Mutations in a minibinder against Cas2

The target is the CRISPR-associated endoribonuclease Cas2 from Cyanobacteriota: MFYLICYDIVLDRRRNKVAHLLEGYGMRVQKSVFECVLTPDQRDMLQRRLNRYIKPNEDQVRFYPLSPRYRQKVLVLGLQPQREVDDVAFIV

The starting design is a 68-residue minibinder: MTRIEHILAEAADVLKELSPEKQKEFKQRLNQHLKDVKGGKGKAYRKAMTKFLNKMINDQVFAIEAQQ

Computed backbone of the complex, before any changes:
Amino acid sequence: MFYLICYDIVLDRRRNKVAHLLEGYGMRVQKSVFECVLTPDQRDMLQRRLNRYIKPNEDQVRFYPLSPRYRQKVLVLGLQPQREVDDVAFIV
Amino acid sequence: MTRIEHILAEAADVLKELSPEKQKEFKQRLNQHLKDVKGGKGKAYRKAMTKFLNKMINDQVFAIEAQQ
Repeated sequence: MFYLICYDIVLDRRRNKVAHLLEGYGMRVQKSVFECVLTPDQRDMLQRRLNRYIKPNEDQVRFYPLSPRYRQKVLVLGLQPQREVDDVAFIV
Repeated sequence: MTRIEHILAEAADVLKELSPEKQKEFKQRLNQHLKDVKGGKGKAYRKAMTKFLNKMINDQVFAIEAQQ
């Protein structure tokens, strides 16, 4: 399943850990935004590992699922991506 | 920090939450993996080590939550 993953994390140290974890699962497309193609098991494990880093009273991470039909409708203005998340091999 | 340095730090954090028996098992598995990749260096070694540590973290994170 394709996910757009967005985060707002207060402490820089936690934010860096979250970013590096997400780099193993997907592709950074903006400063705090990743695109990930995840199996159900990978999505569950990613959520569990993220929960170990975040502080629930001040941090937020959002998972937006996109079906293949709506993923094709994503519009990018400005700087265009040179590759998509499907073109990258991840070690997860 | 590099990616392998970050995953090593995550592994250390997870290890601290394990029982002494589980810590011993983790260290034994790590030592065996190091023997299996004996003499490995560079990109291939870092990739294999990252994959091993990622799997060990996943297994132990799941096990810790199941004990609650």

The site includes two helical stretches of the target, one bearing K17, H20, L21, E23 and G24, the other M45, R48, R49, R52 and Y53, along with loop residues I91 and V92. The binder meets this largely basic and hydrophobic surface with its helices 1 and 3. All structures and binding outcomes here are computed predictions, not measurements.

Each variant is made from, and compared with, the working design, meaning the best so far. At first that is the starting design. All mutations are in the binder.

What does E65→G do near the end of helix 3?

Prediction: Binding is expected to diminish. E65 lies against target R48 and forms a salt bridge with it, whereas the glycine variant cannot be placed reliably on the target. Glycine offers no charge and tends to loosen helices, and either effect could matter. E65 stays.

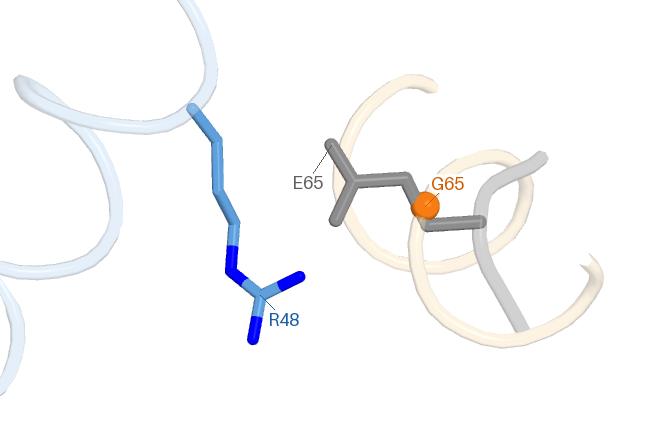
E65→G near target R48, overlaid on the earlier pose, with the old side chain gray, the new residue orange and the target blue. Here and below, any dashes link polar atoms that lie close in one sampled model; the text follows the consensus of the predictions, so the two can differ.

How does E17→Y in helix 1 fare?

Prediction: It comes out behind. E17 pairs with the positive charge of target R52. The variant's pose is uncertain, but tyrosine cannot form that salt bridge, which is a likely cost. The working design keeps E17.

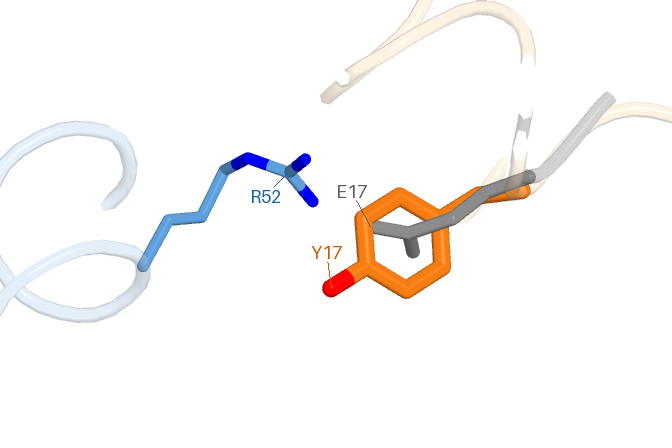
E17→Y beside target R52, overlaid on the earlier pose.

What follows from N54→T in helix 3?

Prediction: Predicted binding is reduced. N54 hydrogen-bonds to target R49 and rests against target V92. No dependable pose emerges with threonine, whose shorter, branched side chain may not reach the same partners. N54 is retained.

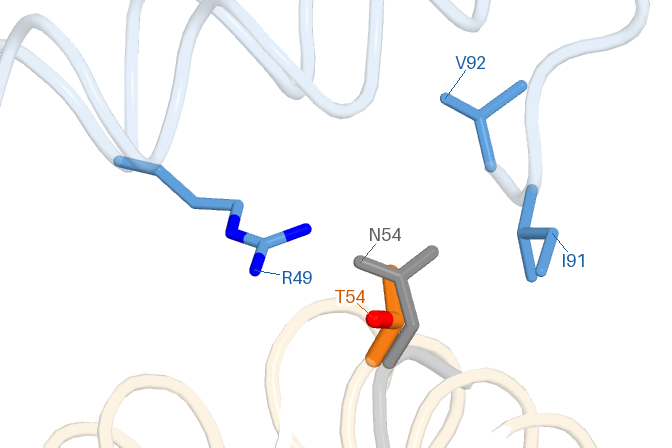
N54→T with target R49, I91 and V92, overlaid on the earlier pose.

What happens with M1→I at the binder's N-terminus?

Prediction: The mutation is predicted to be deleterious. M1, a loop residue, only grazes target H20, and the variant's placement is uncertain. So faint a contact does not explain the result. M1 stays.

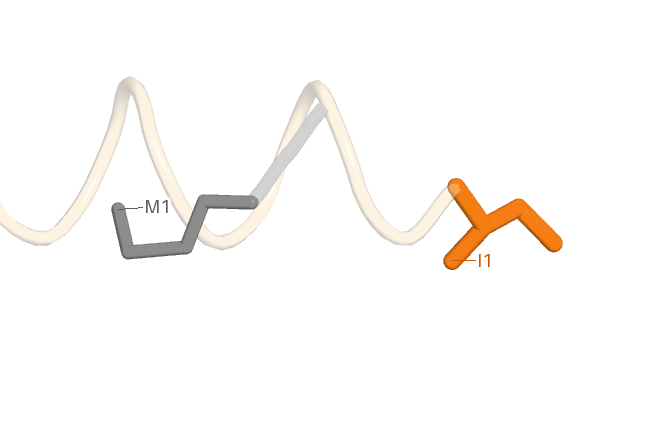
M1→I, overlaid on the earlier pose.

What is the effect of V61→E in helix 3?

Prediction: It is predicted to impair binding. V61 sits against target M45 and R52, while the variant has no reliable pose. Glutamate might seem a match for arginine, but its charge may be poorly accommodated beside the methionine. V61 is kept.

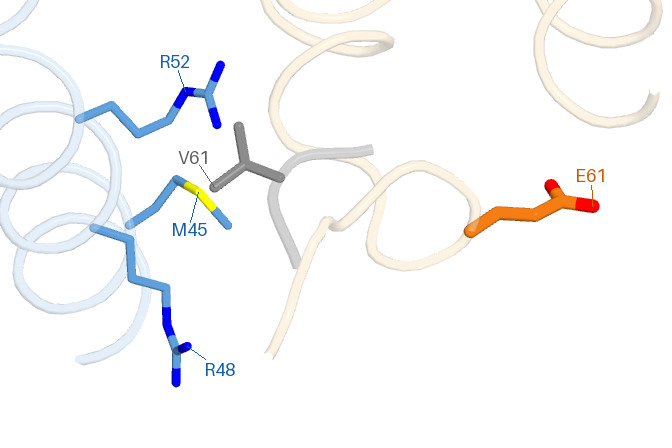
V61→E with target M45, R48 and R52, overlaid on the earlier pose.

How does H6→F + V14→A + E65→S, spanning helices 1 and 3, compare?

Prediction: The combination comes out behind. In the working design, H6 contacts and hydrogen-bonds to target H20, V14 brushes target R52, and E65 pairs with target R48. The variant's contacts cannot be assigned with confidence. Losing the salt bridge may contribute, as with E65→G, but no single mutation can be blamed, and none is carried forward.

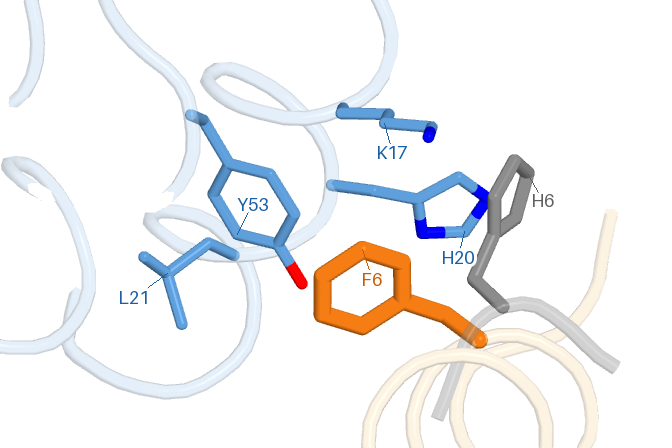
H6→F with target K17, H20, L21 and Y53.

What does V14→A do by itself?

Prediction: It is predicted to diminish binding. Valine makes only marginal contact with target R52, and the alanine variant has no trustworthy pose. Alanine may be too small to support local packing, and it may have burdened the preceding combination too. V14 stays.

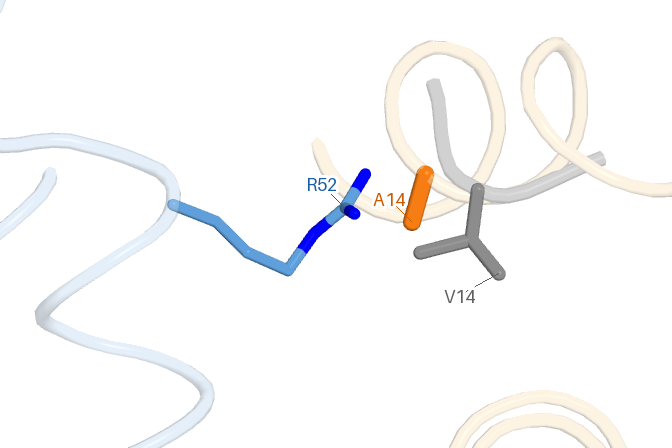
V14→A near target R52, overlaid on the earlier pose.

How does H6→F + A9→E + V14→I, all in helix 1, compare?

Prediction: Predicted binding is improved. F6 gives up histidine's hydrogen bond to target H20 but nestles against target K17, H20, L21 and Y53. Where A9 has no consistent partner, E9 forms a salt bridge with target K17, and I14 rests on target R52, which valine only brushes. Binder M1 also settles against target H20, and binder N54 gains a hydrogen bond to the backbone of target V92.

Broader aromatic packing and a new charge pair are plausible reasons, although their contributions are not separated. All three mutations enter the working design.

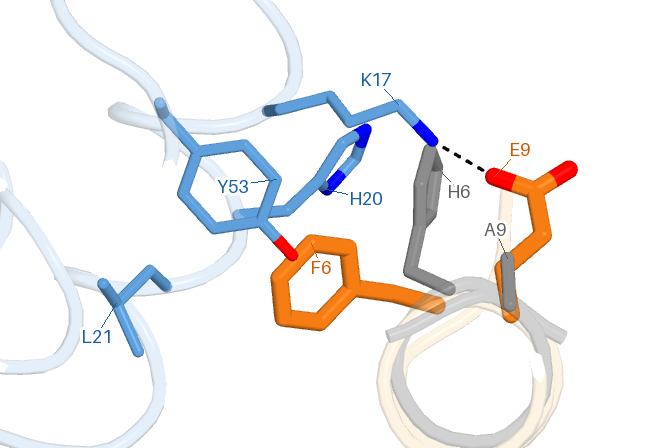
H6→F and A9→E with target K17, H20, L21 and Y53.

What comes of I7→L in helix 1?

Prediction: It is predicted to boost binding greatly. Both side chains merely skim target R49, so direct contact does not explain the gain. Elsewhere, binder N54 moves its hydrogen bond from the backbone of target V92 to that of target I91, and now leans on V92. Binder I14 loses its packing against target R52, as does binder K51 against target I91. Leucine suits helices better than isoleucine and may subtly change how the binder sits. L7 is carried forward.

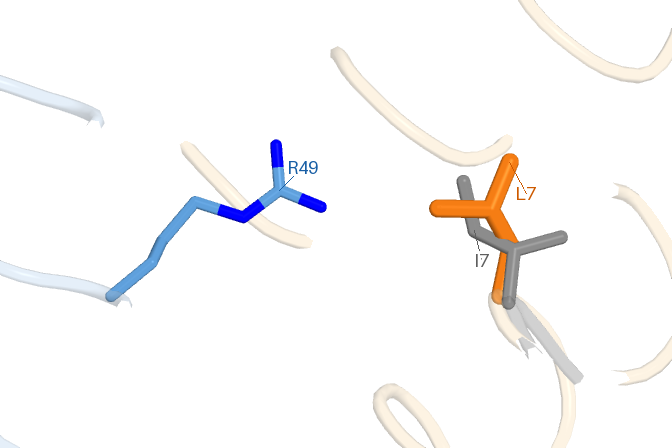
I7→L near target R49.

What does F62→L do in helix 3?

Prediction: The mutation is predicted to be beneficial. Leucine lies against target M45 and R48, just as phenylalanine does. The unchanged partners leave the reason open, though a smaller aliphatic side chain may fit more easily than the ring. L62 joins the working design.

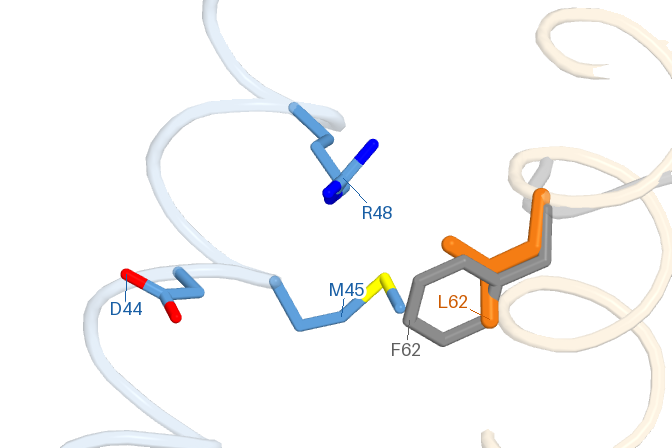
F62→L with target D44, M45 and R48.

How does N58→W in helix 3 fare?

Prediction: Predicted binding is reduced. N58 touches target M45 and hydrogen-bonds to target R49. Tryptophan covers target D41 and M45, and binder V61 gains packing against target M45 and R48, but the hydrogen bond is gone. The added bulk apparently does not make up for a compact polar fit. N58 stays.

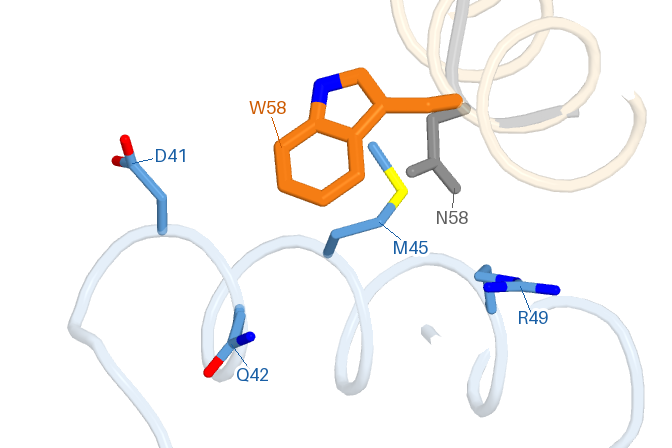
N58→W with target D41, Q42, M45 and R49.

What is the effect of N54→E?

Prediction: It is predicted to impair binding. N54 hydrogen-bonds to both target R49 and the backbone of target I91. Glutamate makes a salt bridge with that arginine and still touches target V92, but loses the backbone bond. An amide can both donate and accept hydrogen bonds, whereas a carboxylate only accepts, which may explain the preference. N54 is kept.

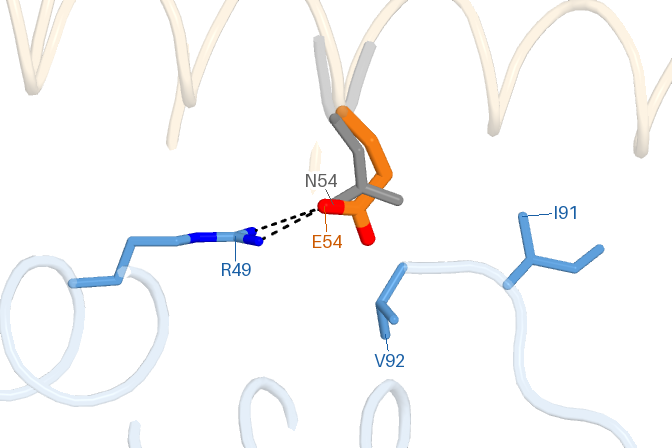
N54→E with target R49, I91 and V92.

What happens with E9→W in helix 1?

Prediction: This variant comes out behind. The salt bridge to target K17 gives way to packing against target K17 and Y53. Binder E10 also gains a hydrogen bond to target Y53, and binder D13 a salt bridge to target R52. That these additions fall short suggests that position 9 is better served by charge than by bulk. E9 remains.

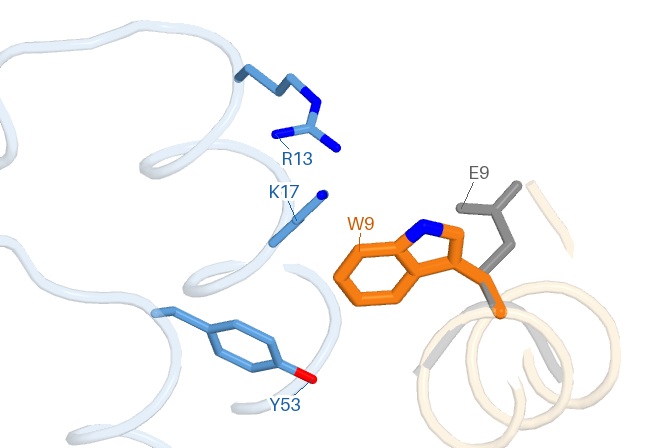
E9→W with target R13, K17 and Y53.

What follows from L62→P in helix 3?

Prediction: The mutation is predicted to be neutral. Proline keeps leucine's contact with target M45 but not with target R48, which binder V61 picks up. Proline usually disrupts helices, and its position near the end of this one may limit the cost. The working design keeps L62.

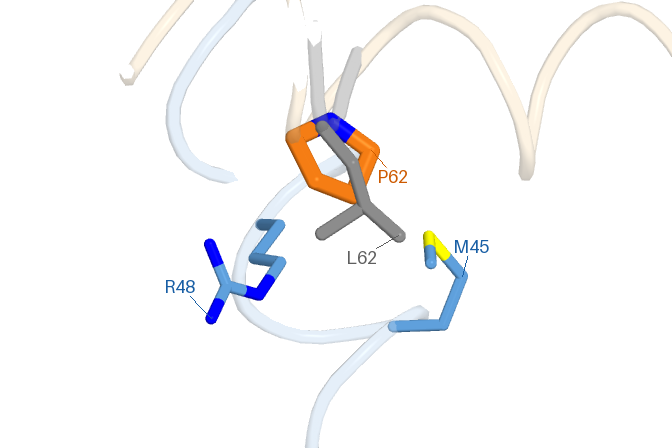
L62→P with target M45 and R48.

What does V61→F do?

Prediction: Predicted binding is essentially unchanged. In the working design, V61 only grazes target R48, R49 and R52. Phenylalanine presses against these and target M45. However, binder N58 loses its hydrogen bond to target R49, and binder L62 loses its packing against target M45 and R48. Gains and losses seem to cancel, and V61 stays.

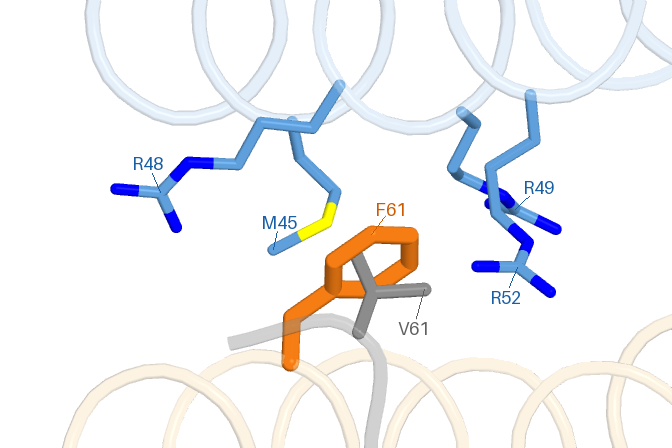
V61→F with target M45, R48, R49 and R52.

How does F6→L + K47→W + N54→Q, spanning helices 1 and 3, compare?

Prediction: It is predicted to be strongly deleterious. Of the target patch that F6 covers, L6 reaches only H20. W47 rests on target I91 as lysine does. Q54 preserves the hydrogen bonds to target R49 and I91 but no longer lies against target V92. Binder M1 also loses its packing with target H20, while binder D13 gains a salt bridge to target K17.

Reduced packing at position 6 is a plausible cause, but this variant does not isolate it. None of the mutations is kept.

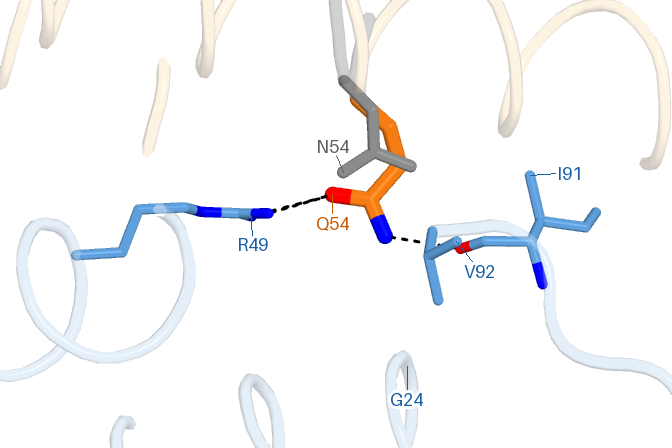
N54→Q with target G24, R49, I91 and V92.

What comes of I14→V, which restores the starting residue in helix 1?

Prediction: It comes out ahead. In the working design, I14 scarcely reaches target R52, whereas valine sits against it. Binder E65 loses its packing with target R48 but keeps the salt bridge. Taken with V14→A, this suggests that valine's intermediate size suits the position, and that V14→I may not have helped the combination it arrived in. V14 is carried forward.

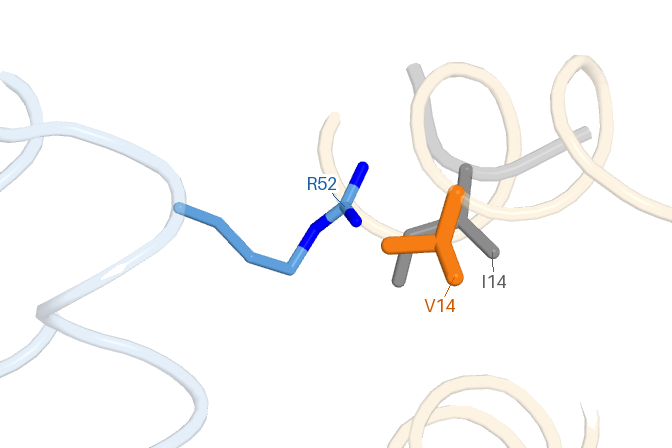
I14→V beside target R52.

How does I64→M near the end of helix 3 fare?

Prediction: It is predicted to diminish binding. Either residue makes only glancing contact with target R52, and binder E65 regains its packing against target R48. The contacts do not account for the decline. I64 stays.

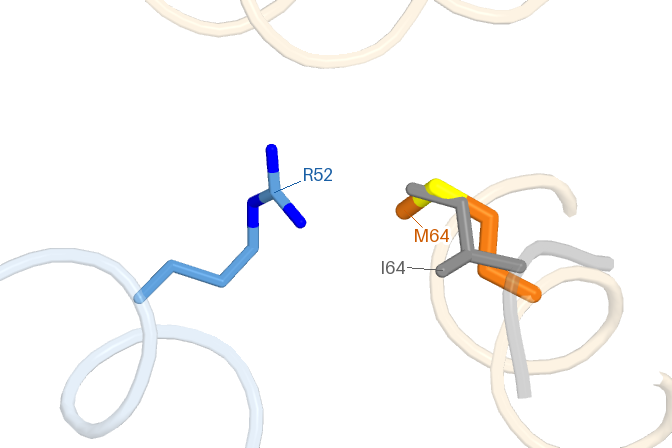
I64→M near target R52.

The best design overall carries H6→F + I7→L + A9→E + F62→L. It comes out far ahead of the start in the prediction, and its interface is modelled with confidence.

Its sequence is: MTRIEFLLEEAADVLKELSPEKQKEFKQRLNQHLKDVKGGKGKAYRKAMTKFLNKMINDQVLAIEAQQ

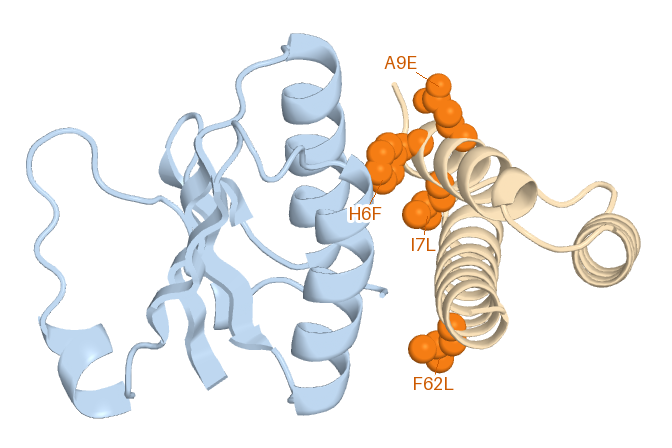
The final complex, with the target pale blue, the binder pale orange and the side chains that differ from the start as orange spheres.

The predictions favor a binder that meets this target's basic residues with well-placed acids. Binder E9, E10, E17 and E65 pair with target K17, R49, R52 and R48, respectively. Compact amides are favored at binder positions 54 and 58, where both asparagines hydrogen-bond to target R49 and N54 also reaches the backbone of target I91.

Around these polar contacts, the favored design puts an aromatic ring at position 6 against target K17, H20, L21 and Y53, although that ring is only tested alongside other mutations. It has methionine at 1 by target H20, valine at 14 by target R52, and leucine at 62 by target M45 and R48, while binder K47, T50 and K51 lie against target I91. Leucine at 7 is strongly preferred to isoleucine despite hardly touching the target.

The predictions argue against removing the acids at binder positions 9, 17 or 65, adding acids at 54 or 61 merely because an arginine is near, shrinking position 14 to alanine, or trading the polar contacts at 9 and 58 for tryptophan's bulk. A larger side chain can touch more of this target without improving predicted binding.